Engineer: The target is phosphoribosylglycinamide formyltransferase 1 from Bdellovibrionales.

Target sequence: MLGTRKPKNSAVFISGGGSTLQALLEHQMSSSIRLVVSNRKKAAGLLKAKRFGCQTFYFGKEQSYSDLSQKLTSMKIEAIFLAGFMKILPEDFVADWEGKIFNIHPSLLPEFPGLNSFERSFQSGSRVGATIHAVNHKMDEGQIFLQKEVPLLKIVQNKKRDHSVQMAEIALRQTEQHLLREFSIRKWI

Starting minibinder sequence: MTDEEIDKLSDLEVFKLQLKVYSYYENKKLEYGPSPDIKKMLKELEDMTDEEFKEFLKEEKKKQQ

Predicted complex (target, then binder):
Amino acid sequence: MLGTRKPKNSAVFISGGGSTLQALLEHQMSSSIRLVVSNRKKAAGLLKAKRFGCQTFYFGKEQSYSDLSQKLTSMKIEAIFLAGFMKILPEDFVADWEGKIFNIHPSLLPEFPGLNSFERSFQSGSRVGATIHAVNHKMDEGQIFLQKEVPLLKIVQNKKRDHSVQMAEIALRQTEQHLLREFSIRKWI
Amino acid sequence: MTDEEIDKLSDLEVFKLQLKVYSYYENKKLEYGPSPDIKKMLKELEDMTDEEFKEFLKEEKKKQQ
Repeated sequence: MLGTRKPKNSAVFISGGGSTLQALLEHQMSSSIRLVVSNRKKAAGLLKAKRFGCQTFYFGKEQSYSDLSQKLTSMKIEAIFLAGFMKILPEDFVADWEGKIFNIHPSLLPEFPGLNSFERSFQSGSRVGATIHAVNHKMDEGQIFLQKEVPLLKIVQNKKRDHSVQMAEIALRQTEQHLLREFSIRKWI
Repeated sequence: MTDEEIDKLSDLEVFKLQLKVYSYYENKKLEYGPSPDIKKMLKELEDMTDEEFKEFLKEEKKKQQ
């Protein structure tokens, strides 16, 4: 078990369109998401956050991670979910929030950490899957909480069809949706 | 279904089969029931032509951004 309770207030960090954020908002019936943080002022996911009634916060270059922690604390945030957030969190920020930062990564960690992991795993003929994990000082290397391999047909896995990549990617997205739903009903902290 | 039978399927039929395999594994492992997203997608694909499927794949890719 990851923790003993669900957070009363949580934040989601994004950099882009917010498809993972939308899945958290739509499938998390006990969701506590109060704040959506973006490092990009024009991230489309901020519009999604406002539509669902979440407060938004632009974390720009002029702001420190101390400023961010103060904002989070002022809203009594107890957990952070990284949903396509493209900045590396500093070690001191991660330490301040130890045990309270979560991420979903599109590989079977520790396999294929880092960028383009779906492309790297699928093109290499390796297993395709997704992992929800805690964030420590090295992103993609924290404690694994939920993990699921995408069950691919051999003909898709072996790239025997013109659309095998698309089929595998859609299956991966469905697997991510499943993991996000399962995580949302669990005790995080 | 045999490997030879699968080899004869269209891309649309392979995609439907891929979703059914996923739905089977999800149902076997879930205590709270199957994913409605997979069932909805299979229903959407039921009467689709191969030409409509190519457009469907383009639209699904846009959703991934």

Analyst: All structures and binding effects here are predicted from computer models of the interface, not measured.

Engineer: Is p.Val14Ile in the binder something I'd regret ordering?

Analyst: Not really; predicted binding is about unchanged. Val14, in the binder's second helix, packs against the target's Met167. The longer isoleucine keeps that contact and also reaches the target's Ile155, but with no clear benefit, so the starting design remains the current lead.

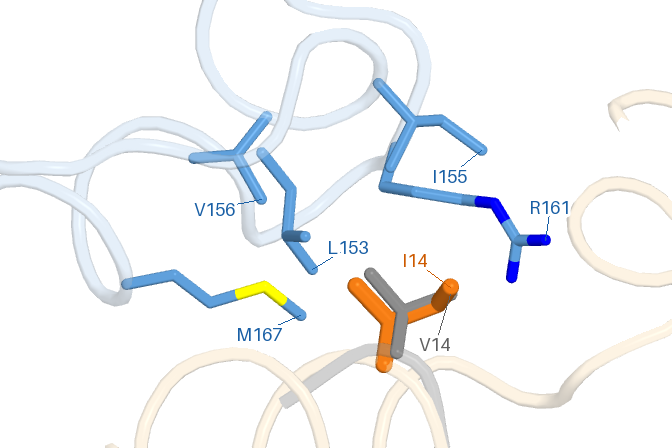
The binder's p.Val14Ile, with the old side chain in gray, the new in orange, and target residues including Ile155 and Met167 in blue. The close-ups each come from a single predicted structure, whose polar contacts are dashed; only those that persist from model to model count as bonds in the text.

Engineer: Is a mutant combining p.Leu17Val, p.Tyr22Arg and p.Ser35Gln worth synthesizing for tighter binding?

Analyst: No, it is predicted to bind worse. In the lead's second helix, Leu17 rests on the target's Leu153, while Tyr22 packs against the target's Pro151, Gln174 and Thr175 and hydrogen-bonds to the backbone there. Loop residue Ser35 only grazes the target's Arg181. The mutant has no reliable placement on the target, and the blame cannot be divided among the substitutions.

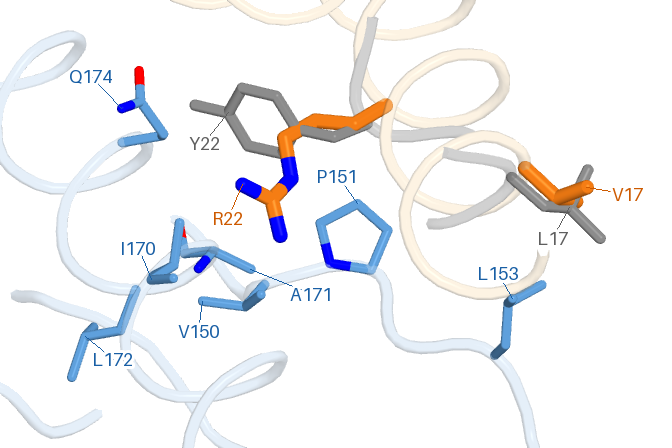
The binder's p.Tyr22Arg and p.Leu17Val, overlaid on the lead's pose near target residues Pro151, Leu153 and Gln174.

Engineer: If p.Glu60Gln were the only difference from the current lead, would binding remain the same?

Analyst: Yes, it is expected to stay about the same. Glu60, in the fourth helix, lies against the target's Ile170, and glutamine does too. Their shapes are nearly identical, which suggests the charge matters little here.

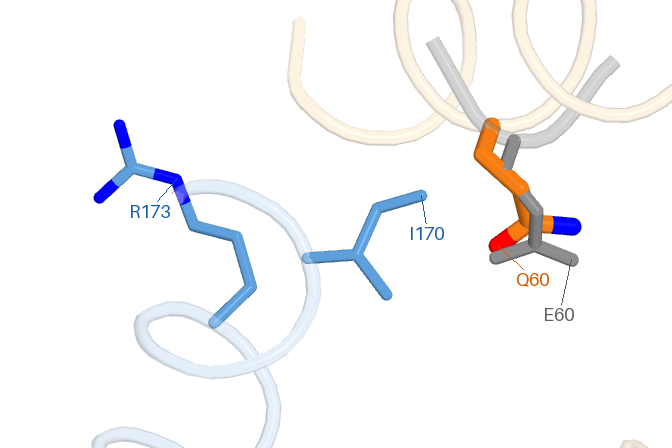
The binder's p.Glu60Gln beside target residues Ile170 and Arg173.

Engineer: What does p.Leu9Phe do to affinity?

Analyst: Nothing meaningful; predicted affinity holds steady. This loop residue hydrogen-bonds to the target's Arg161 through its backbone, which phenylalanine can do just as leucine does.

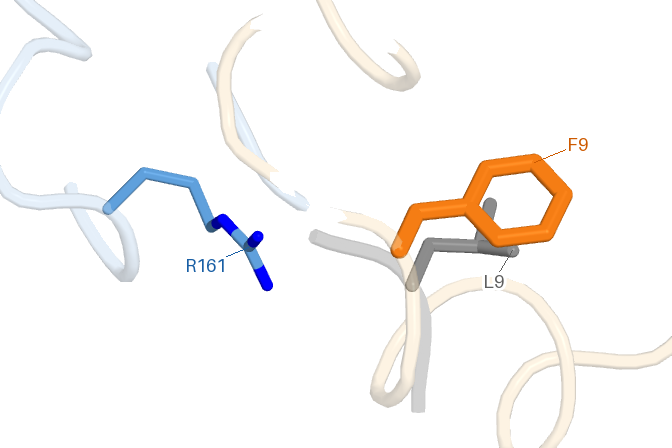
The binder's p.Leu9Phe beside the target's Arg161.

Engineer: How would you characterise the impact of p.Leu30Phe on the bound state?

Analyst: The modelled bound state is about as stable as before. Leu30, in the loop after the second helix, packs against the target's His178. The larger ring also touches the target's Lys148 and Glu182, and the binder's Ser35 gains a hydrogen bond to the target's Gln174. These additions bring no evident advantage.

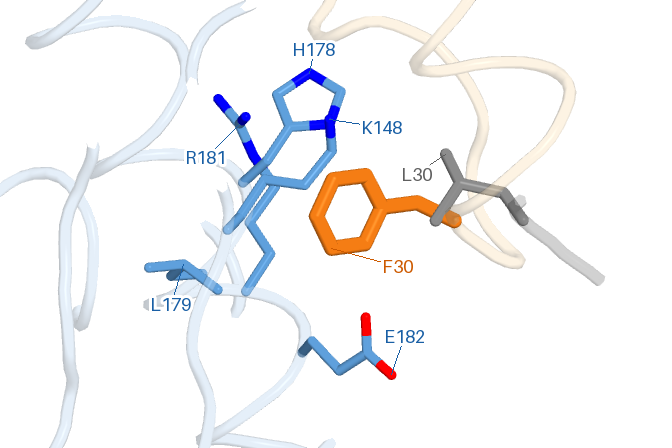
The binder's p.Leu30Phe among target residues Lys148, His178 and Glu182.

Engineer: Evaluate p.Leu30Met: better binder, worse binder, or equivalent?

Analyst: Equivalent, by prediction. Methionine is a flexible hydrophobic residue of similar size, and it sits against the target's His178 as leucine does. The starting design is still the current lead.

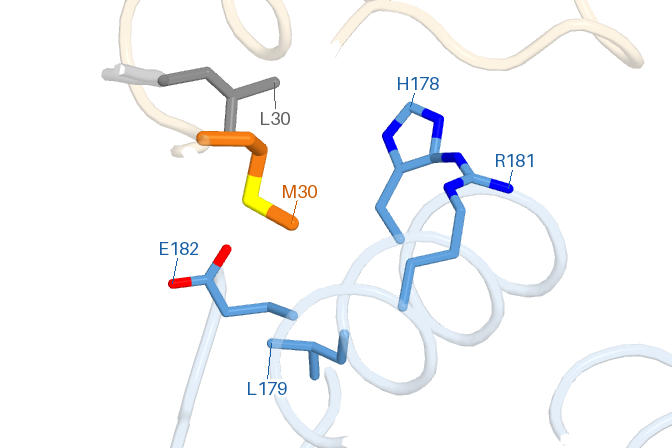
The binder's p.Leu30Met near target residues His178, Arg181 and Glu182.

Engineer: Would I regret ordering p.Tyr22Glu?

Analyst: No, it improves predicted binding and becomes the current lead. Glutamate gives up tyrosine's packing and hydrogen bonds at the target's Gln174 and Thr175, keeps Pro151 and picks up Ala171.

Contacts also change further away. The binder's Asp11 gains a hydrogen bond to the backbone of the target's His163, and Val14 reaches the target's Ile155 and Val156. Meanwhile, the binder's Asp7 and Leu17 let go of the target's Arg161 and Leu153, respectively. The smaller side chain may let the helix settle differently, and its charge may suit the target's nearby Lys148 and His178.

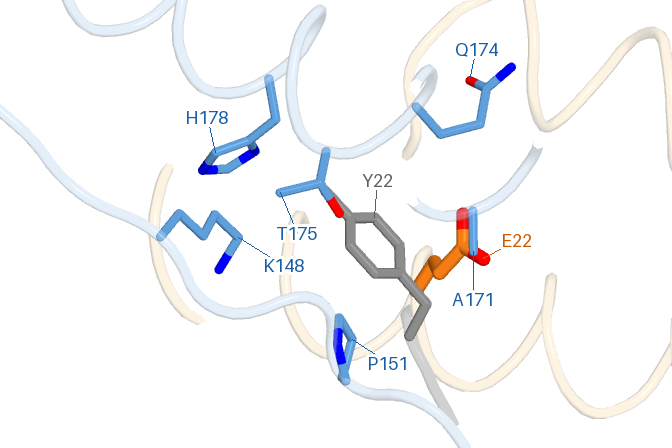
The binder's p.Tyr22Glu among target residues Pro151, Ala171, Gln174 and Thr175.

Engineer: If I want tighter binding, should I synthesize the mutant with p.Val14Ala, p.Val21Leu and p.Lys61Val?

Analyst: No, its predicted binding is weaker. Val14 packs against the target's Ile155, Val156 and Met167, of which alanine keeps only Ile155. Further along that helix, Val21 rests on the target's Pro151 and Leu153, whereas leucine merely brushes Pro151 and Leu152. In the fourth helix, Val61 makes a contact with the target's Gln166 that lysine lacks. Thinner hydrophobic packing along the second helix is a plausible cause, though no substitution is isolated.

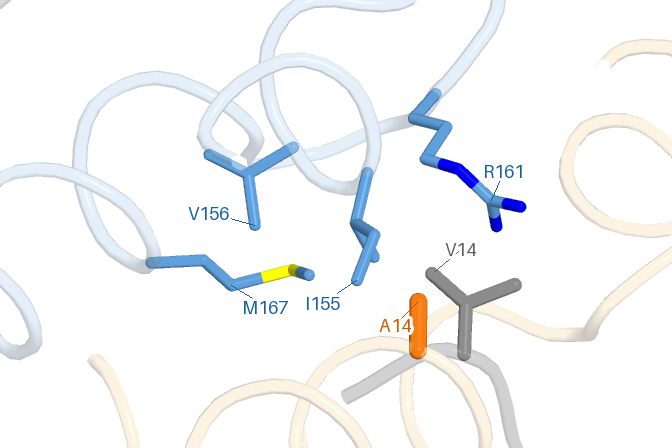
The binder's p.Val14Ala near target residues Ile155, Val156 and Met167.

Engineer: If p.Ser10Tyr, p.Val14Phe and p.Gly33Asp were the only differences from the current lead, would binding remain the same?

Analyst: No, it is predicted to fall sharply, with no dependable bound arrangement. Loop residues Ser10 and Gly33 only skim the target's Arg161 and Arg181, respectively, while Val14 is tucked against its hydrophobic patch. The new rings might crowd the interface, or losing glycine might strain the loop, but this mutant cannot distinguish those possibilities.

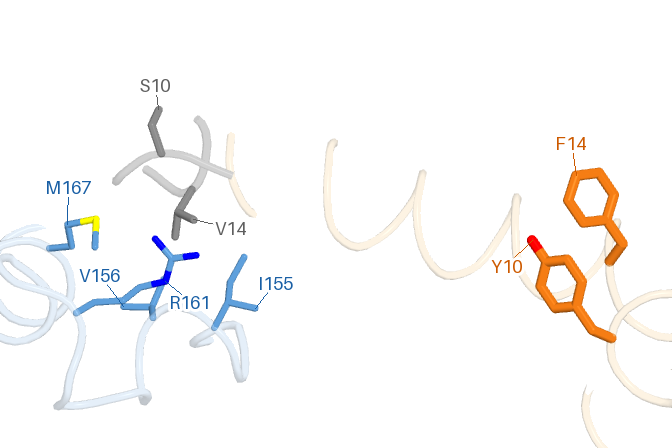
The binder's p.Val14Phe and p.Ser10Tyr, overlaid on the lead's pose near target residues Ile155, Val156, Arg161 and Met167.

Engineer: How does p.Met41Phe affect affinity?

Analyst: It lowers predicted affinity greatly. Met41, in the third helix, packs against the target's Ile170, and with phenylalanine the model finds no convincing pose. A rigid ring may not fit where a flexible chain does.

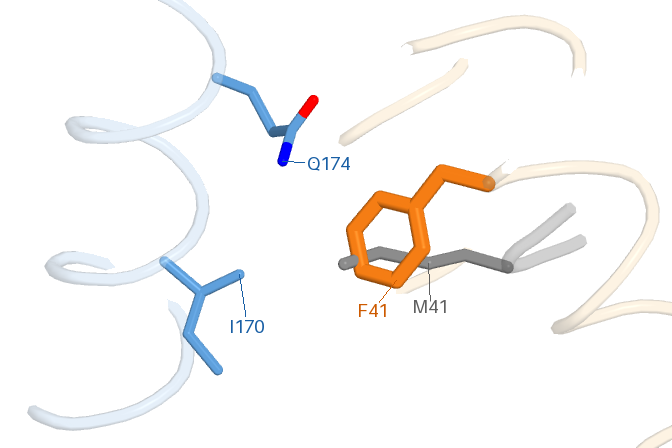
The binder's p.Met41Phe near target residues Ile170 and Gln174.

Engineer: What is the impact of p.Tyr32Glu on the bound state?

Analyst: The modelled bound state is strongly destabilised. In this lead, loop residue Tyr32 lies against the target's Arg181. Glutamate could in principle pair with arginine, but the mutant has no trustworthy placement. The ring's packing may be important in this particular design.

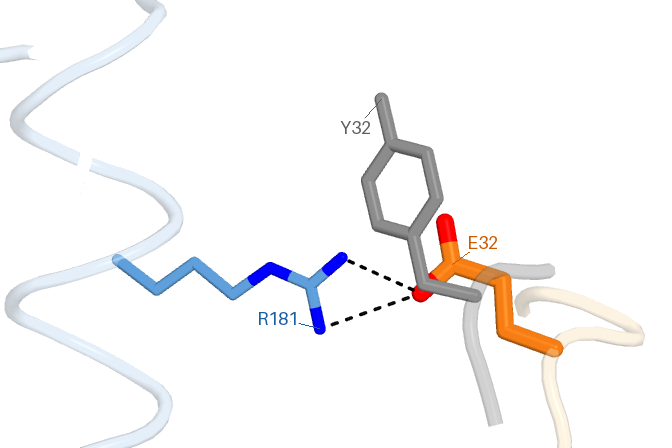
The binder's p.Tyr32Glu beside the target's Arg181.

Engineer: Evaluate p.Ser10Asn, p.Gln18Ile and p.Lys29Glu together: better, worse, or equivalent?

Analyst: A better binder by prediction, and now the current lead. Asn10, like serine, hardly touches the target's Arg161. In the second helix, Gln18 hydrogen-bonds to the backbone of the target's Pro151 and Leu153, and isoleucine trades those bonds and the surrounding contacts for packing on Ile155. At that helix's end, Lys29 has no lasting contact, but glutamate packs against and hydrogen-bonds to the target's His178, despite the like charge of nearby Glu182.

The binder's Leu17 and Val21 now meet the target's Leu152, and Val14 exchanges the target's Val156 and Met167 for Arg161. The credit belongs to the combination.

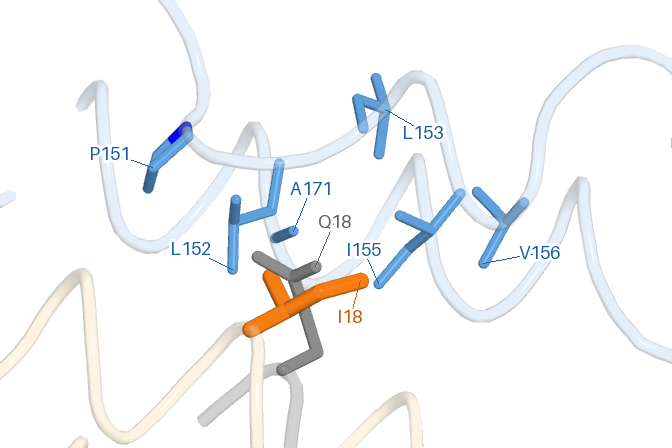
The binder's p.Gln18Ile among target residues Pro151, Leu152, Leu153 and Ile155.

Engineer: Is p.Gln64Leu an order I'd regret?

Analyst: Probably; predicted binding gets much worse. Gln64, near the end of the fourth helix, rests against the target's Arg173, and leucine holds no stable contact. The pose shifts, taking the binder's Val14 and Ile18 off the target's Ile155, and Val21 off its Leu152. A polar side chain may suit this charged neighbour better, though that hardly explains such distant losses.

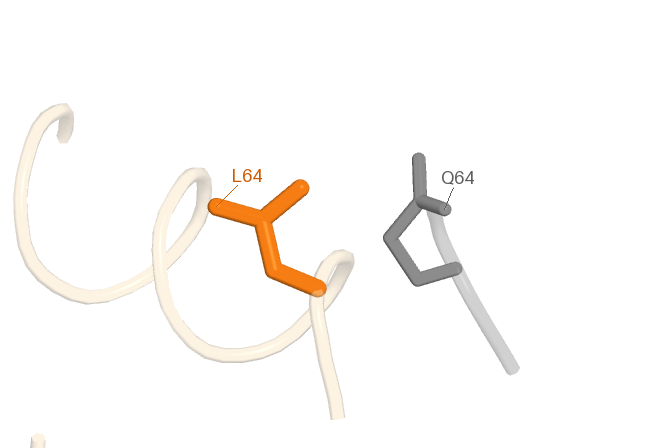
The binder's p.Gln64Leu, with the old binder overlaid on the new pose and no target residue near enough to draw.

Engineer: Is p.Leu30Ala worth synthesizing for tighter binding?

Analyst: Probably not; predicted binding looks unchanged. In the current lead, Leu30 packs against the target's His178, Arg181 and Glu182, which alanine at most brushes. The binder's Tyr32 gains a backbone hydrogen bond to the target's Arg181 and packing on Ile185, perhaps compensating. With phenylalanine and methionine also neutral earlier, position 30 seems tolerant of size.

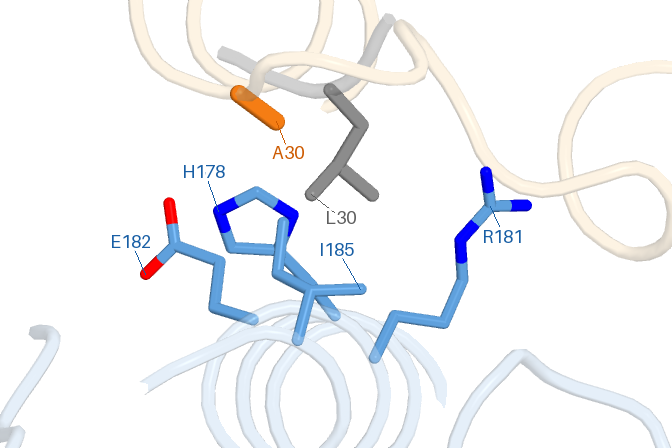
The binder's p.Leu30Ala near target residues His178, Arg181 and Glu182.

Engineer: With p.Ile18His as the only difference from the current lead, would binding stay the same?

Analyst: No, it is expected to drop steeply. Isoleucine packs against the target's Ile155, whereas histidine meets Val156 and Ala171. The binder's Leu17 and Val21 lose the target's Leu152 and Pro151, respectively, and Glu22 loses its hydrogen bond to the target's Thr175. The polar ring appears to unsettle the helix on this hydrophobic surface.

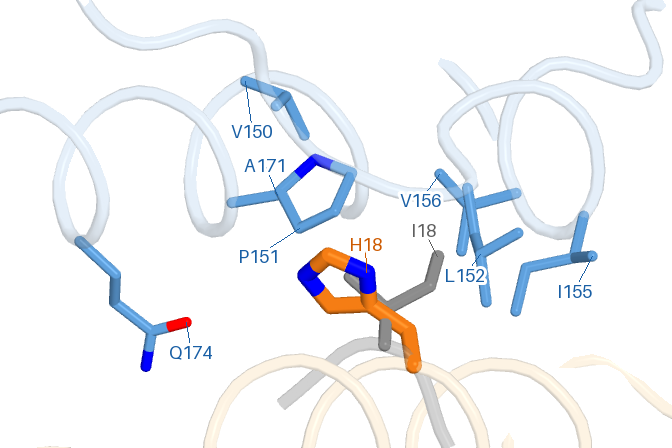
The binder's p.Ile18His among target residues Ile155, Val156 and Ala171.

Engineer: What does p.Glu22Arg do to affinity?

Analyst: It lowers predicted affinity. In the current lead, Glu22 hydrogen-bonds to the target's Thr175 and His178. Arginine still packs against the target's Pro151 and Gln174, but moves its hydrogen bonding to Gln174, and the binder's Ile18 loses the target's Ile155. A long, positive side chain may be poorly suited near the target's Lys148 and His178, which would also fit the earlier mutant carrying Arg22.

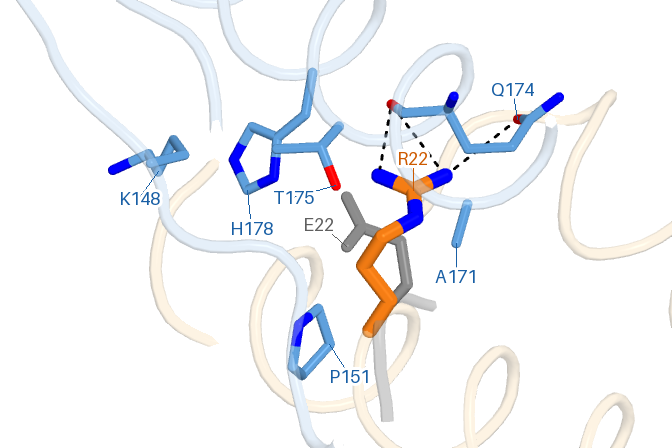
The binder's p.Glu22Arg near target residues Lys148, Gln174, Thr175 and His178.

Engineer: How would you characterise the impact of p.Tyr32Glu on the bound state of the current lead?

Analyst: The modelled bound state is stabilised, and this mutant takes over as the current lead. Here Tyr32 has no persistent target contact, while glutamate forms a salt bridge with the target's Arg181. The binder's Glu22 does lose its packing on the target's Pro151.

The same substitution is strongly unfavourable in the earlier lead, where tyrosine packs against that arginine. With p.Ser10Asn, p.Gln18Ile and p.Lys29Glu in place, there seems to be little to lose by removing the ring.

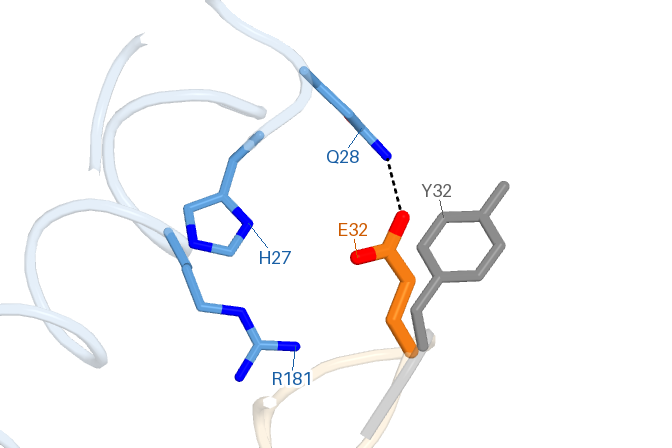
The binder's p.Tyr32Glu near target residues His27, Gln28 and Arg181.

Engineer: Evaluate p.Glu60Val: better binder, worse binder, or equivalent?

Analyst: A far worse binder by prediction, with no credible pose. Glu60 packs against the target's Ile170, as glutamine also can. Valine may be too short to do so, and its branching near the backbone is less favourable in a helix.

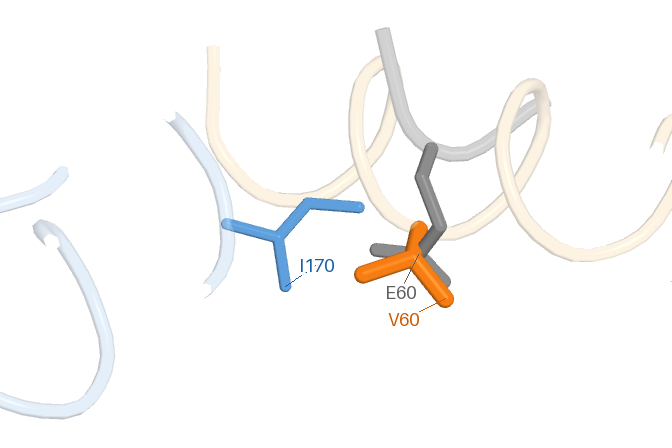
The binder's p.Glu60Val beside the target's Ile170.

Engineer: Which design comes out best overall?

Analyst: The one carrying p.Ser10Asn, p.Gln18Ile, p.Tyr22Glu, p.Lys29Glu and p.Tyr32Glu. It is predicted to bind far better than the start, with a confidently modelled interface.

Final sequence: MTDEEIDKLNDLEVFKLILKVESYYENKELEEGPSPDIKKMLKELEDMTDEEFKEFLKEEKKKQQ

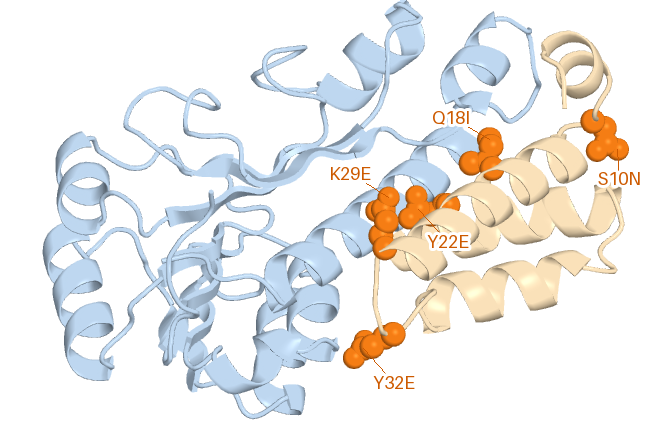
The final complex, with the target in pale blue, the binder in pale orange and side chains that differ from the start as orange spheres.

Engineer: What does this target want from a binder?

Analyst: The predictions favor acidic side chains facing its basic and polar residues. The binder's Glu22 hydrogen-bonds to the target's Thr175 and His178, Glu29 engages Lys148 and His178, and Glu26 and Glu32 pair with Arg181, although Glu32 helps only in the later background. At the other end, the binder's Asp11 and the backbones of Ile6 and Leu9 hold the target's Arg161.

Between these sites, they favor hydrophobic packing: the binder's Leu17 and Val21 on the target's Pro151–Leu152 stretch, and Phe15, Met41 and Phe53 on its Met167 and Ile170. In the binder, position 14 accepts valine or isoleucine, and position 18 prefers isoleucine to histidine, even though Ile18 has no steady contact in the final model. Position 60 suits a long side chain such as glutamate or glutamine, and position 64 suits glutamine. Position 30 is permissive, and extra contacts alone are no guarantee of a gain.

The predictions argue against arginine at binder position 22, phenylalanine at 41, valine at 60 and leucine at 64.